Designing a nanobody against a YdeI/OmpD-associated family protein

The target was a YdeI/OmpD-associated family protein from an unclassified Zunongwangia.

Target sequence: MLKYVAEATANQKLGAIVKPEISKQLILPPELKDLFKKDEELKKDFAKLPDCKQREYGEYIIEAKKESTKQRRLEKIIPLIKKGVGLNDHYRKT

Starting nanobody, numbered sequentially along the chain: QVQLVESGGGLVQVGGSLRLSCVVSGSDFKYAQIGWYRQAPGKRREMVADINILDRTEYAGSVKGRFTISRDNAKKTSYLQMNNVKPEDTGVYYCRLTYLGDYWGQGTQVTVSS

Computed backbone of the complex, before any changes:
């Protein structure tokens, strides 16, 4: 019995020692969760995006305080997600 | 090209019911915000009911509890169910669609008579 406790403690210590720096966690706002419930294909398109682009979209929706602003932002991001690009993709296209 | 066609208007008795329809073509309807507006003679157009992309609804205070907005994405159609109608509900009813643009139908007349 004591060896299992020691092993769990060692694993915990190893986790603490090698614990990665605090990283940004993707938090999907309720508005995106609800949108993806009604559109599985859009959900799949979003999931293909790199994590940094997914975070940009989530933060963009969270930043909106008014419901009308959230609606306009959802409208804006849908075609971008379908294209597989991020909110702030600045590559060469003008 | 986006087109909105309202139908279902007509004459209805006070206290009666009527269902309006708005059929949409040329748009990704499921992503749209849909609104119903009305205009009585000599008055400005006013919002009656709205359903957003997430299916959250909003109503003018004068119609709360009597009118219900809904949508059927498969049919690209919004409905406005009007119950317990009052003389004040008389007017031209317009459908509005907002998605990558702002679009209006030509309207359907509703006349409430005693």
């Amino acid at each position: 019995m004591l060896k299992y406790v020691a092993e769990a403690t060692a694993n915990q210590k190893l986790g603490a020692i090698v614990k990665p720096e605090i990283s940004k966690q993707l938090i999907l706002p309720p508005e995106l969760k609800d949108l993806f419930k009604k559109d599985e294909e859009l959900k799949k398109d979003f999931a293909k995006l790199p994590d940094c682009k997914q975070r940009e979209y989530g933060e963009y929706i969270i930043e909106a305080k008014k419901e009308s602003t959230k609606q306009r932002r959802l409208e804006k991001i849908i075609p971008l997600i379908k294209k597989g690009v991020g909110l702030n993709d600045h590559y060469r296209k003008t | 090209q986006v087109q909105l066609v309202e139908s279902g208007g007509g004459l209805v008795q006070v206290g009666g019911s009527l269902r309006l329809s708005c059929v949409v073509s040329g748009s990704d309807f499921k992503y749209a915000q849909i609104g119903w507006y009305r205009q009585a003679p000599g008055k400005r157009r006013e919002m009656v009911a709205d359903i957003n992309i997430l299916d959250r609804t909003e109503y003018a205070g004068s119609v709360k509890g009597r009118f219900t907005i809904s949508r059927d994405n498969a049919k690209k159609t919004s409905y406005l169910q009007m119950n317990n109608v009052k003389p004040e509900d008389t007017g031209v009813y317009y459908c509005r669609l907002t998605y990558l643009g702002d679009y209006w139908g030509q309207g359907t007349q509703v006349t409430v008579s005693s």

All structures and outcomes here were computed from predicted complexes and their interfaces, not measured.

The first step made the replacements L100T and G101F in the nanobody's CDR3. L100 had a backbone hydrogen bond to target E75, which G101 only grazed. The pair was predicted to be very harmful, so the starting design remained the template, meaning the best design so far. The variant could not be placed reliably on the target. Perhaps the loop had little room for a ring in place of glycine.

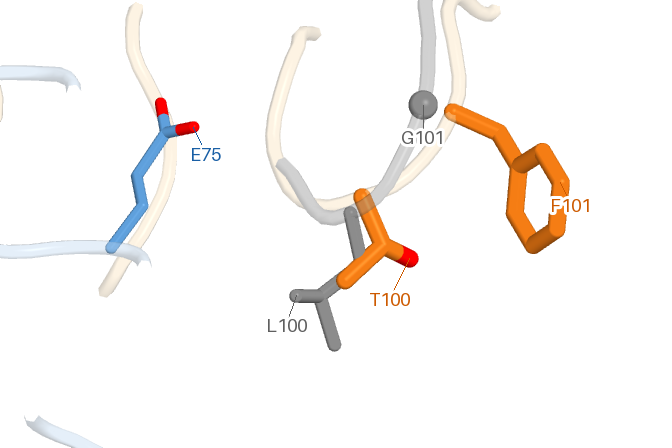
L100T and G101F near target E75, with old side chains in gray, new ones in orange and target residues in blue. The close-ups each come from a single predicted structure, whose polar contacts are dashed; the text goes by what most predictions agree on, which may be fewer bonds.

Step two tried L100I and G101A at the same positions beside target E75. This was predicted to bind worse and was dropped. Its binding geometry was uncertain, but threonine and isoleucine both branch near the backbone, which may have disturbed the hydrogen bond there.

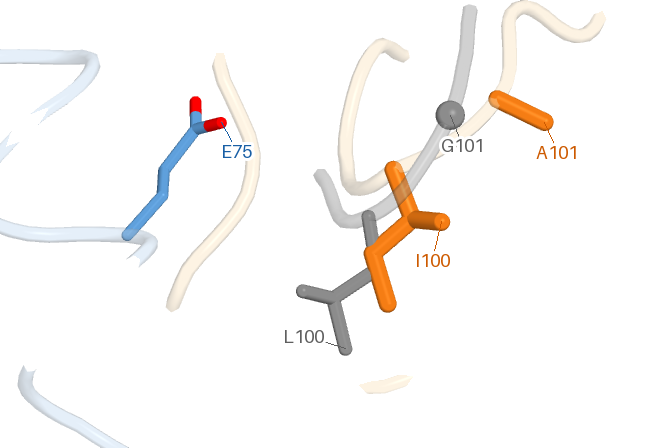
L100I and G101A beside target E75.

Next, Y31R in CDR1 was paired with L100K. Y31 had hydrogen-bonded to target D39 and rested against D39, I78 and K82, while L100 had its backbone bond to target E75. These replacements were expected to hurt badly, and no dependable complex emerged. Arginine might seem a good partner for an aspartate, but it may have been a poor substitute for a ring lying on hydrophobic target I78.

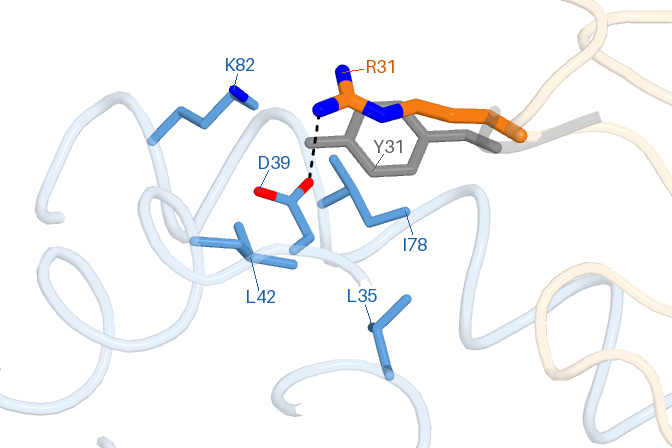
Y31R among target L35, D39, L42, I78 and K82.

Step four combined Y31L with I53V, changing that same tyrosine and a CDR2 residue that leaned on target Q71 and L74. It was far inferior by the score, with no trustworthy placement. Leucine could not supply tyrosine's hydrogen bond and valine offered less surface than isoleucine, so either loss could have mattered.

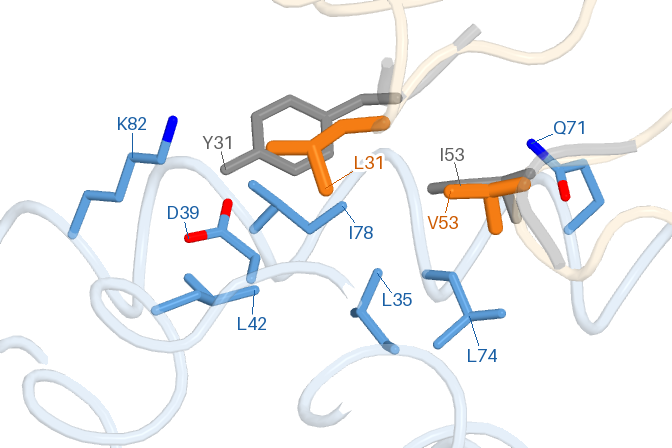
Y31L and I53V with target residues including D39, Q71, L74 and I78.

Y31K and T98N followed, replacing the tyrosine at target D39 and I78 and a threonine that only brushed target E75. They were predicted to weaken binding greatly, leaving the template unchanged. The new contacts were unresolved, though a positive charge near target D39 again seemed insufficient.

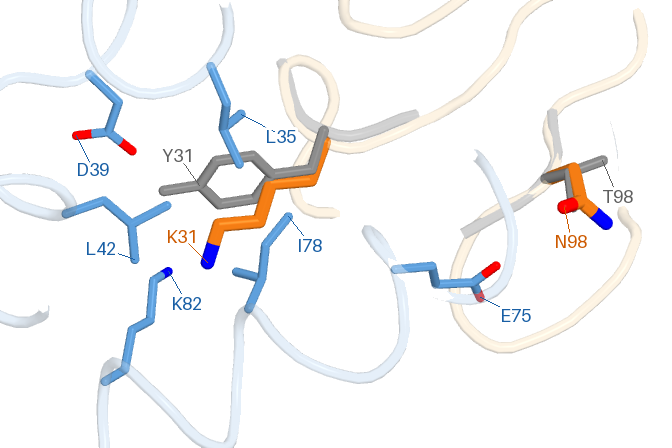
Y31K and T98N overlaid on the template's pose, near target D39, E75, I78 and K82.

Step six introduced Q33L and T98H, where the old residues had only marginal contact with target Q71 and E75, respectively. The pair was predicted to be helpful and became the template. L33 settled against target Q71, and H98 hydrogen-bonded to target E75. These gains apparently outweighed losing the salt bridge from binder D28 to target K82 and the close fit of binder N52 against target Q71, although neither replacement could be credited alone.

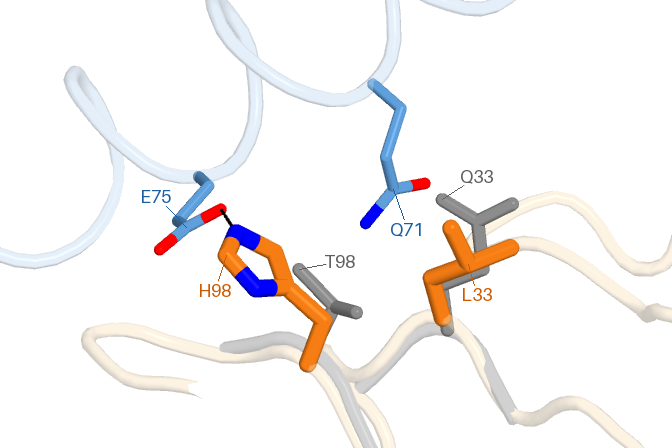
Q33L and T98H with target Q71 and E75.

On that template came D28G, D55T and G101V. D55 had formed a salt bridge with target K38, D28 hardly reached target K82, and G101 had no persistent contact. The variant was predicted to bind worse and was set aside. T55 hydrogen-bonded to target K38, while G28 and V101 found no lasting partner. Binder L54 also lost its contact with target D34, and binder R56 came near the like-charged target K70. Giving up the charge pair at position 55 was one plausible cost.

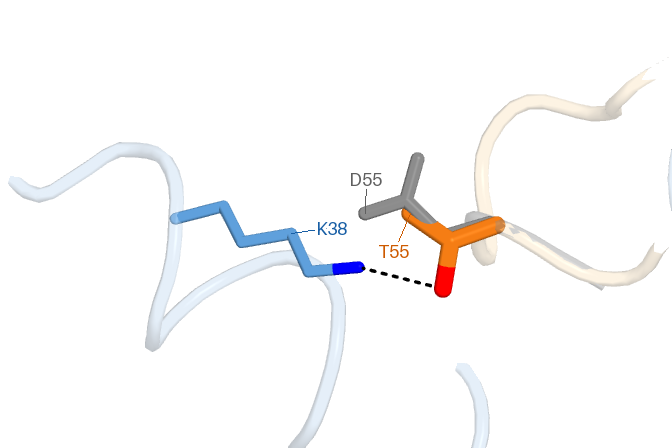
D55T beside target K38.

Step eight made D55E, R56Q and Y99N. Alongside D55's bridge to target K38, R56 had salt bridges to target E31 and E67, and Y99 lay against target E75. The combination was predicted to be very harmful, and its orientation was uncertain. Removing a positive charge from an acidic patch may have contributed, as may losing the ring.

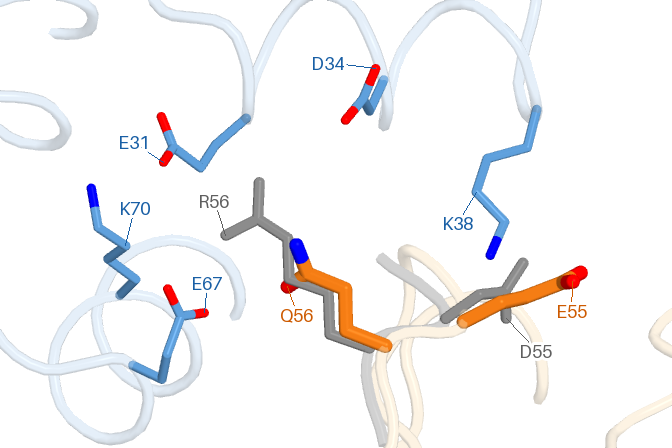
R56Q and D55E overlaid on the template's pose, with target E31, D34, K38, E67 and K70.

D55E was then paired with R56S, altering the same salt-bridging residues while sparing Y99. This too was far inferior by the score and gave no reliable complex. Changing the CDR2 pair was therefore enough to do damage, though the longer acid and the missing arginine could not be judged separately.

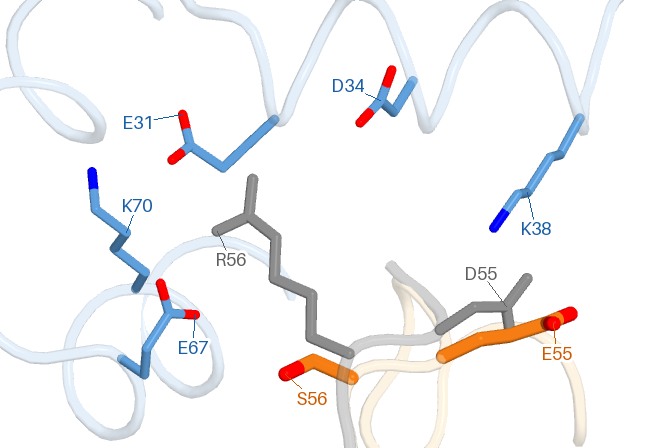
R56S and D55E with target E31, D34, K38, E67 and K70.

Step ten brought Y31R, I53M and D55G. Y31 had contacted target D39, I78 and K82, I53 had touched target L35 and Q71, and both had backbone hydrogen bonds to that glutamine. D55 had paired with target K38. The set was expected to hurt severely. No clear binding mode remained, possibly because a ring and a salt bridge disappeared together.

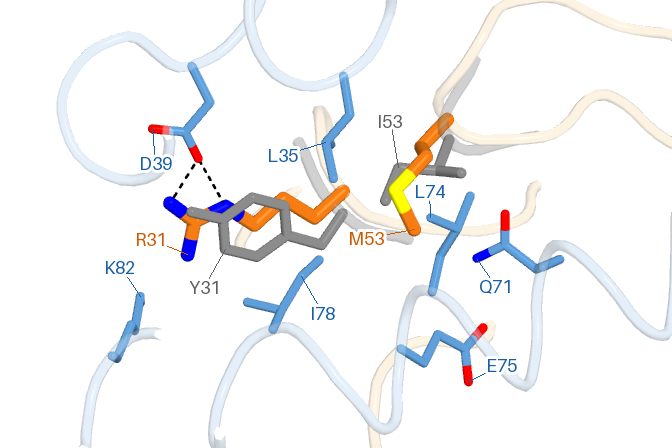
Y31R and I53M with target residues including L35, D39, Q71 and I78.

Y31K, H98F and L100I came next, replacing the tyrosine at target D39, the histidine bonded to target E75 and a leucine now only skimming that glutamate. The variant was predicted to bind much worse, so the template from step six stayed. Its contacts were uncertain, but phenylalanine's inability to hydrogen-bond may have compounded the loss of tyrosine.

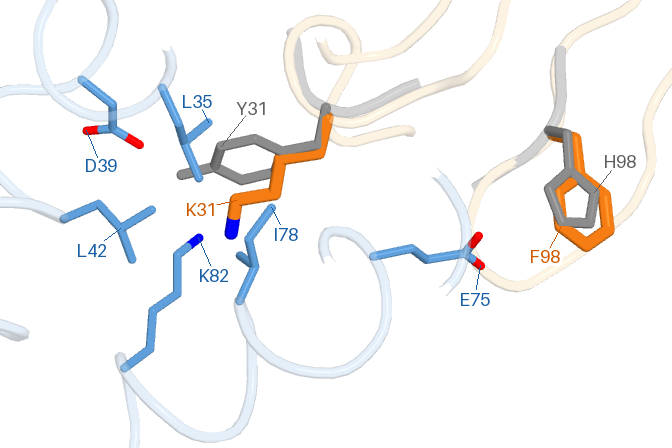
Y31K and H98F overlaid on the template's pose, near target D39, E75, I78 and K82.

Step twelve made N52T and I53M. N52 had lightly touched target E67 and Q71, while I53 sat against target L35 and Q71. The pair was predicted to strengthen binding greatly and became the template. T52 fitted against target Q71, and M53 lay along target Q71, L74, E75 and I78, with backbone hydrogen bonds to target K38 and Q71. Binder R56 also settled against target E67. Flexible methionine probably followed the helix surface better than branched isoleucine, suggesting that its companions had been the trouble in step ten.

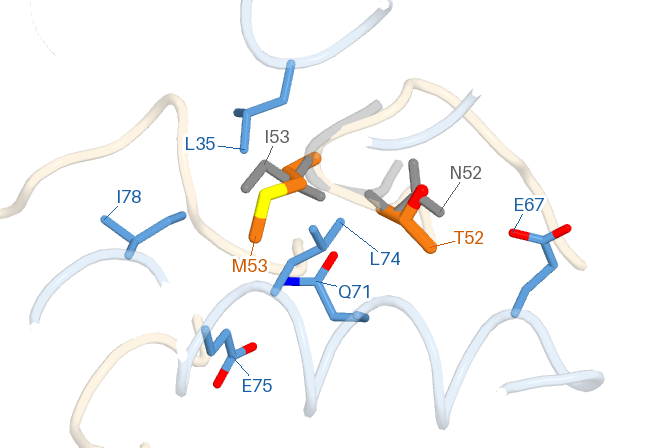
I53M and N52T with target L35, E67, Q71, L74, E75 and I78.

T52E and H98Y then changed the threonine against target Q71 and the histidine bonded to target E75. They were predicted to be very harmful. E52 still touched target Q71, and Y98 rested on target R72 and E75 without the hydrogen bond. Binder Y31 also lost its packing against target D39. Besides these losses, an acid near target E67 may have been unfavorable.

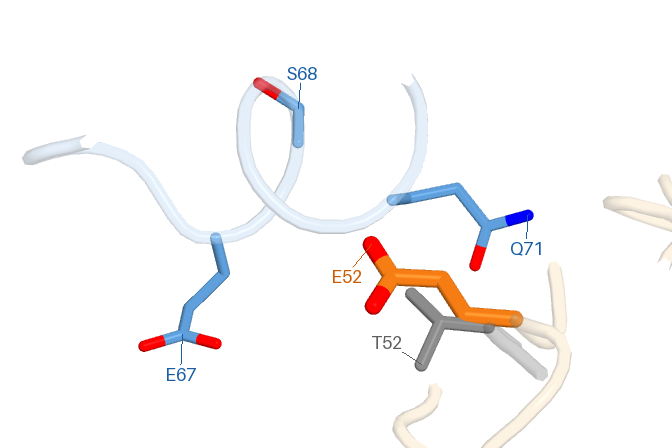
T52E with target E67, S68 and Q71.

Step fourteen combined the reversions T52N and M53I with R56K. T52 and M53 had lain along the helix around target Q71, and R56 had bridged to target D34 and E67. The result was far inferior by the score. N52 gained a hydrogen bond to target E67, but I53 traded target E75 and I78 for L35, and K56 bridged only to target E67. The shorter reach of both isoleucine and lysine was a likely cause.

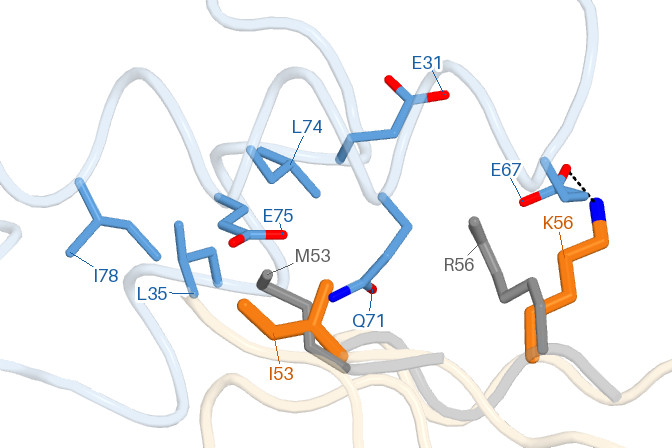
M53I and R56K with target residues including L35, E67, E75 and I78.

Y31M, T52D and L100F followed. Y31 had touched target L35, D39, I78 and K82, T52 had met target Q71, and L100 had grazed target E75. These replacements were expected to hurt greatly and were not kept. Although no reliable geometry emerged, the outcome was consistent with a preference for a ring at binder position 31 and against an acid at 52.

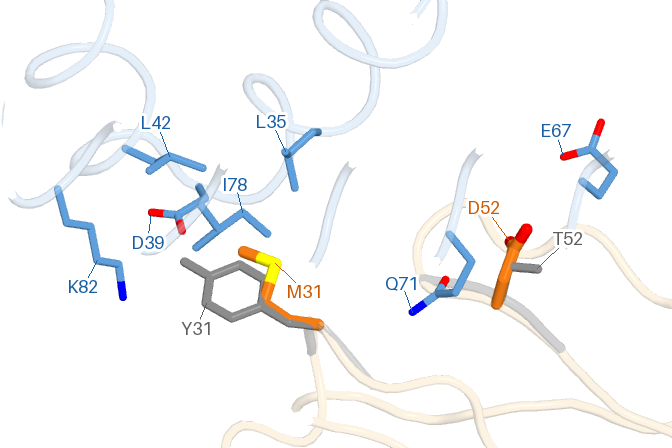
Y31M and T52D overlaid on the template's pose, near target D39, E67, Q71 and I78.

Step sixteen made K30M, Y31H and Y99F. K30 had a salt bridge to target D39, Y31 hydrogen-bonded to the same residue, and Y99 lay on target E75. The variant was predicted to bind better and became the template. M30 rested against target K38 and D39, H31 kept the bond to target D39 and the contact with I78, and F99 stayed on target E75. Binder H98 gained packing and a hydrogen bond with target R72, although binder R96 now sat near that positive charge. Histidine may have preserved what mattered in tyrosine, a ring able to hydrogen-bond, but the gain belonged to the whole set.

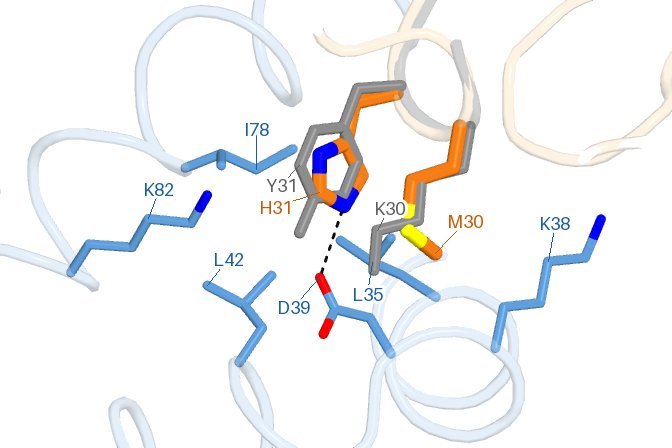
Y31H and K30M with target L35, K38, D39, L42, I78 and K82.

M30K, H31Y and M53I then restored earlier residues where M30 touched target K38 and D39, H31 met target D39 and I78, and M53 stretched from target Q71 to I78. This was predicted to weaken binding sharply. K30 and Y31 recovered their side-chain contacts, but I53 again missed target E75 and I78. Binder L54 lost target D34, and binder H98 lost its hydrogen bond to target R72. The pattern again suggested a preference for methionine at 53.

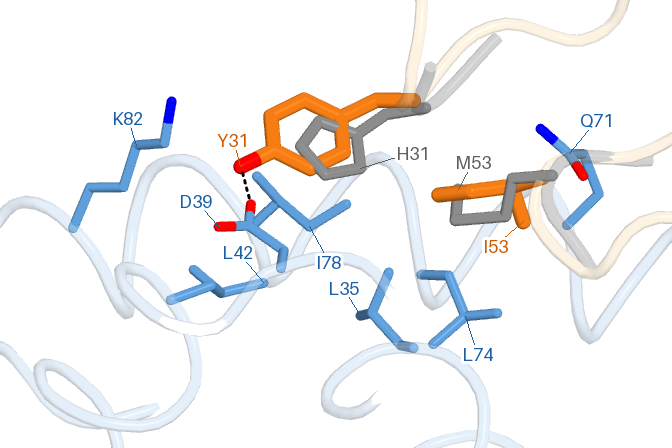
M53I and H31Y with target residues including L35, D39, Q71, L74 and I78.

Step eighteen tried L54K and F99L. L54 had nestled among target E31, D34, L35 and L74, and F99 had covered target E75. The pair was predicted to be very harmful, and the template stood. Placement was uncertain, but lysine probably suited the target's leucines poorly despite the nearby acids, and losing the ring at 99 may have added to the cost.

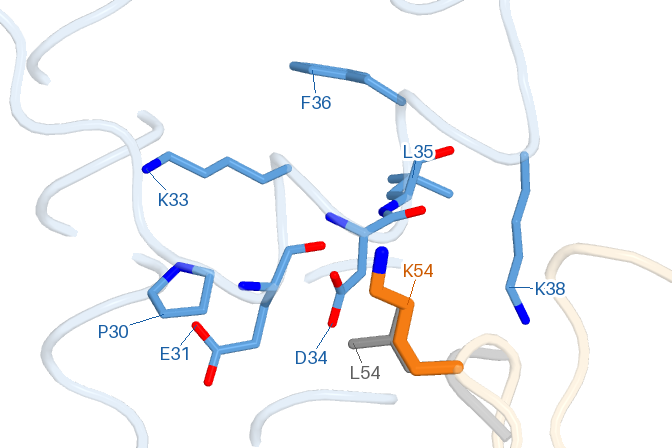
L54K overlaid on the template's pose, near target E31, D34, L35 and K38.

The best design overall came from step sixteen and was predicted to bind far better than the start. It carried K30M, Y31H, Q33L, N52T, I53M, T98H and Y99F.

Final sequence: QVQLVESGGGLVQVGGSLRLSCVVSGSDFMHALIGWYRQAPGKRREMVADITMLDRTEYAGSVKGRFTISRDNAKKTSYLQMNNVKPEDTGVYYCRLHFLGDYWGQGTQVTVSS

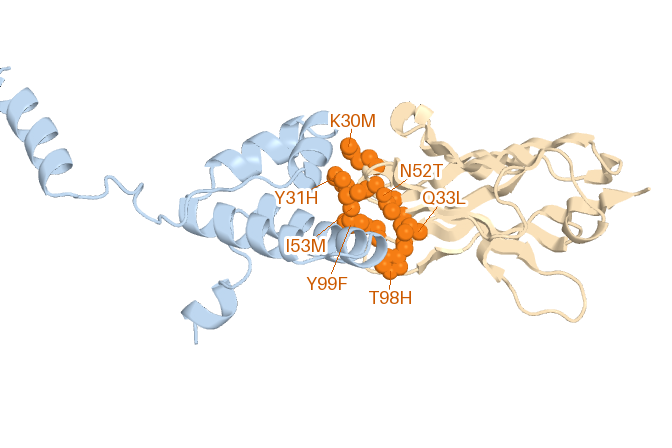
The final complex, with the target in pale blue, the binder in pale orange and side chains that differ from the start as orange spheres.

Because replacements always came in groups, the preferences at single positions remained inferences. The predictions favored a hydrophobic center in CDR2, with flexible M53 reaching target L74 and I78, and L54 against target L35 and L74. Beside it they favored complementary charges, D55 for target K38 and R56 for the acidic patch around target D34 and E67. Hydrogen-bonding rings suited the other loops: histidine or tyrosine at binder position 31 for target D39 and I78, and histidine at 98 for target R72 and E75. Binder M30, L33, T52, an aromatic residue at 99 and the backbone bond from L100 completed the favored surface.

The predictions disfavored designs that removed the ring at binder position 31 or 99, shortened 53, put an acid at 52 or lysine at 54, or disturbed D55, R56, H98 or the L100 and G101 pair. Adding positive charge near the target's acids was not enough when it displaced a well-fitted ring or hydrophobic side chain.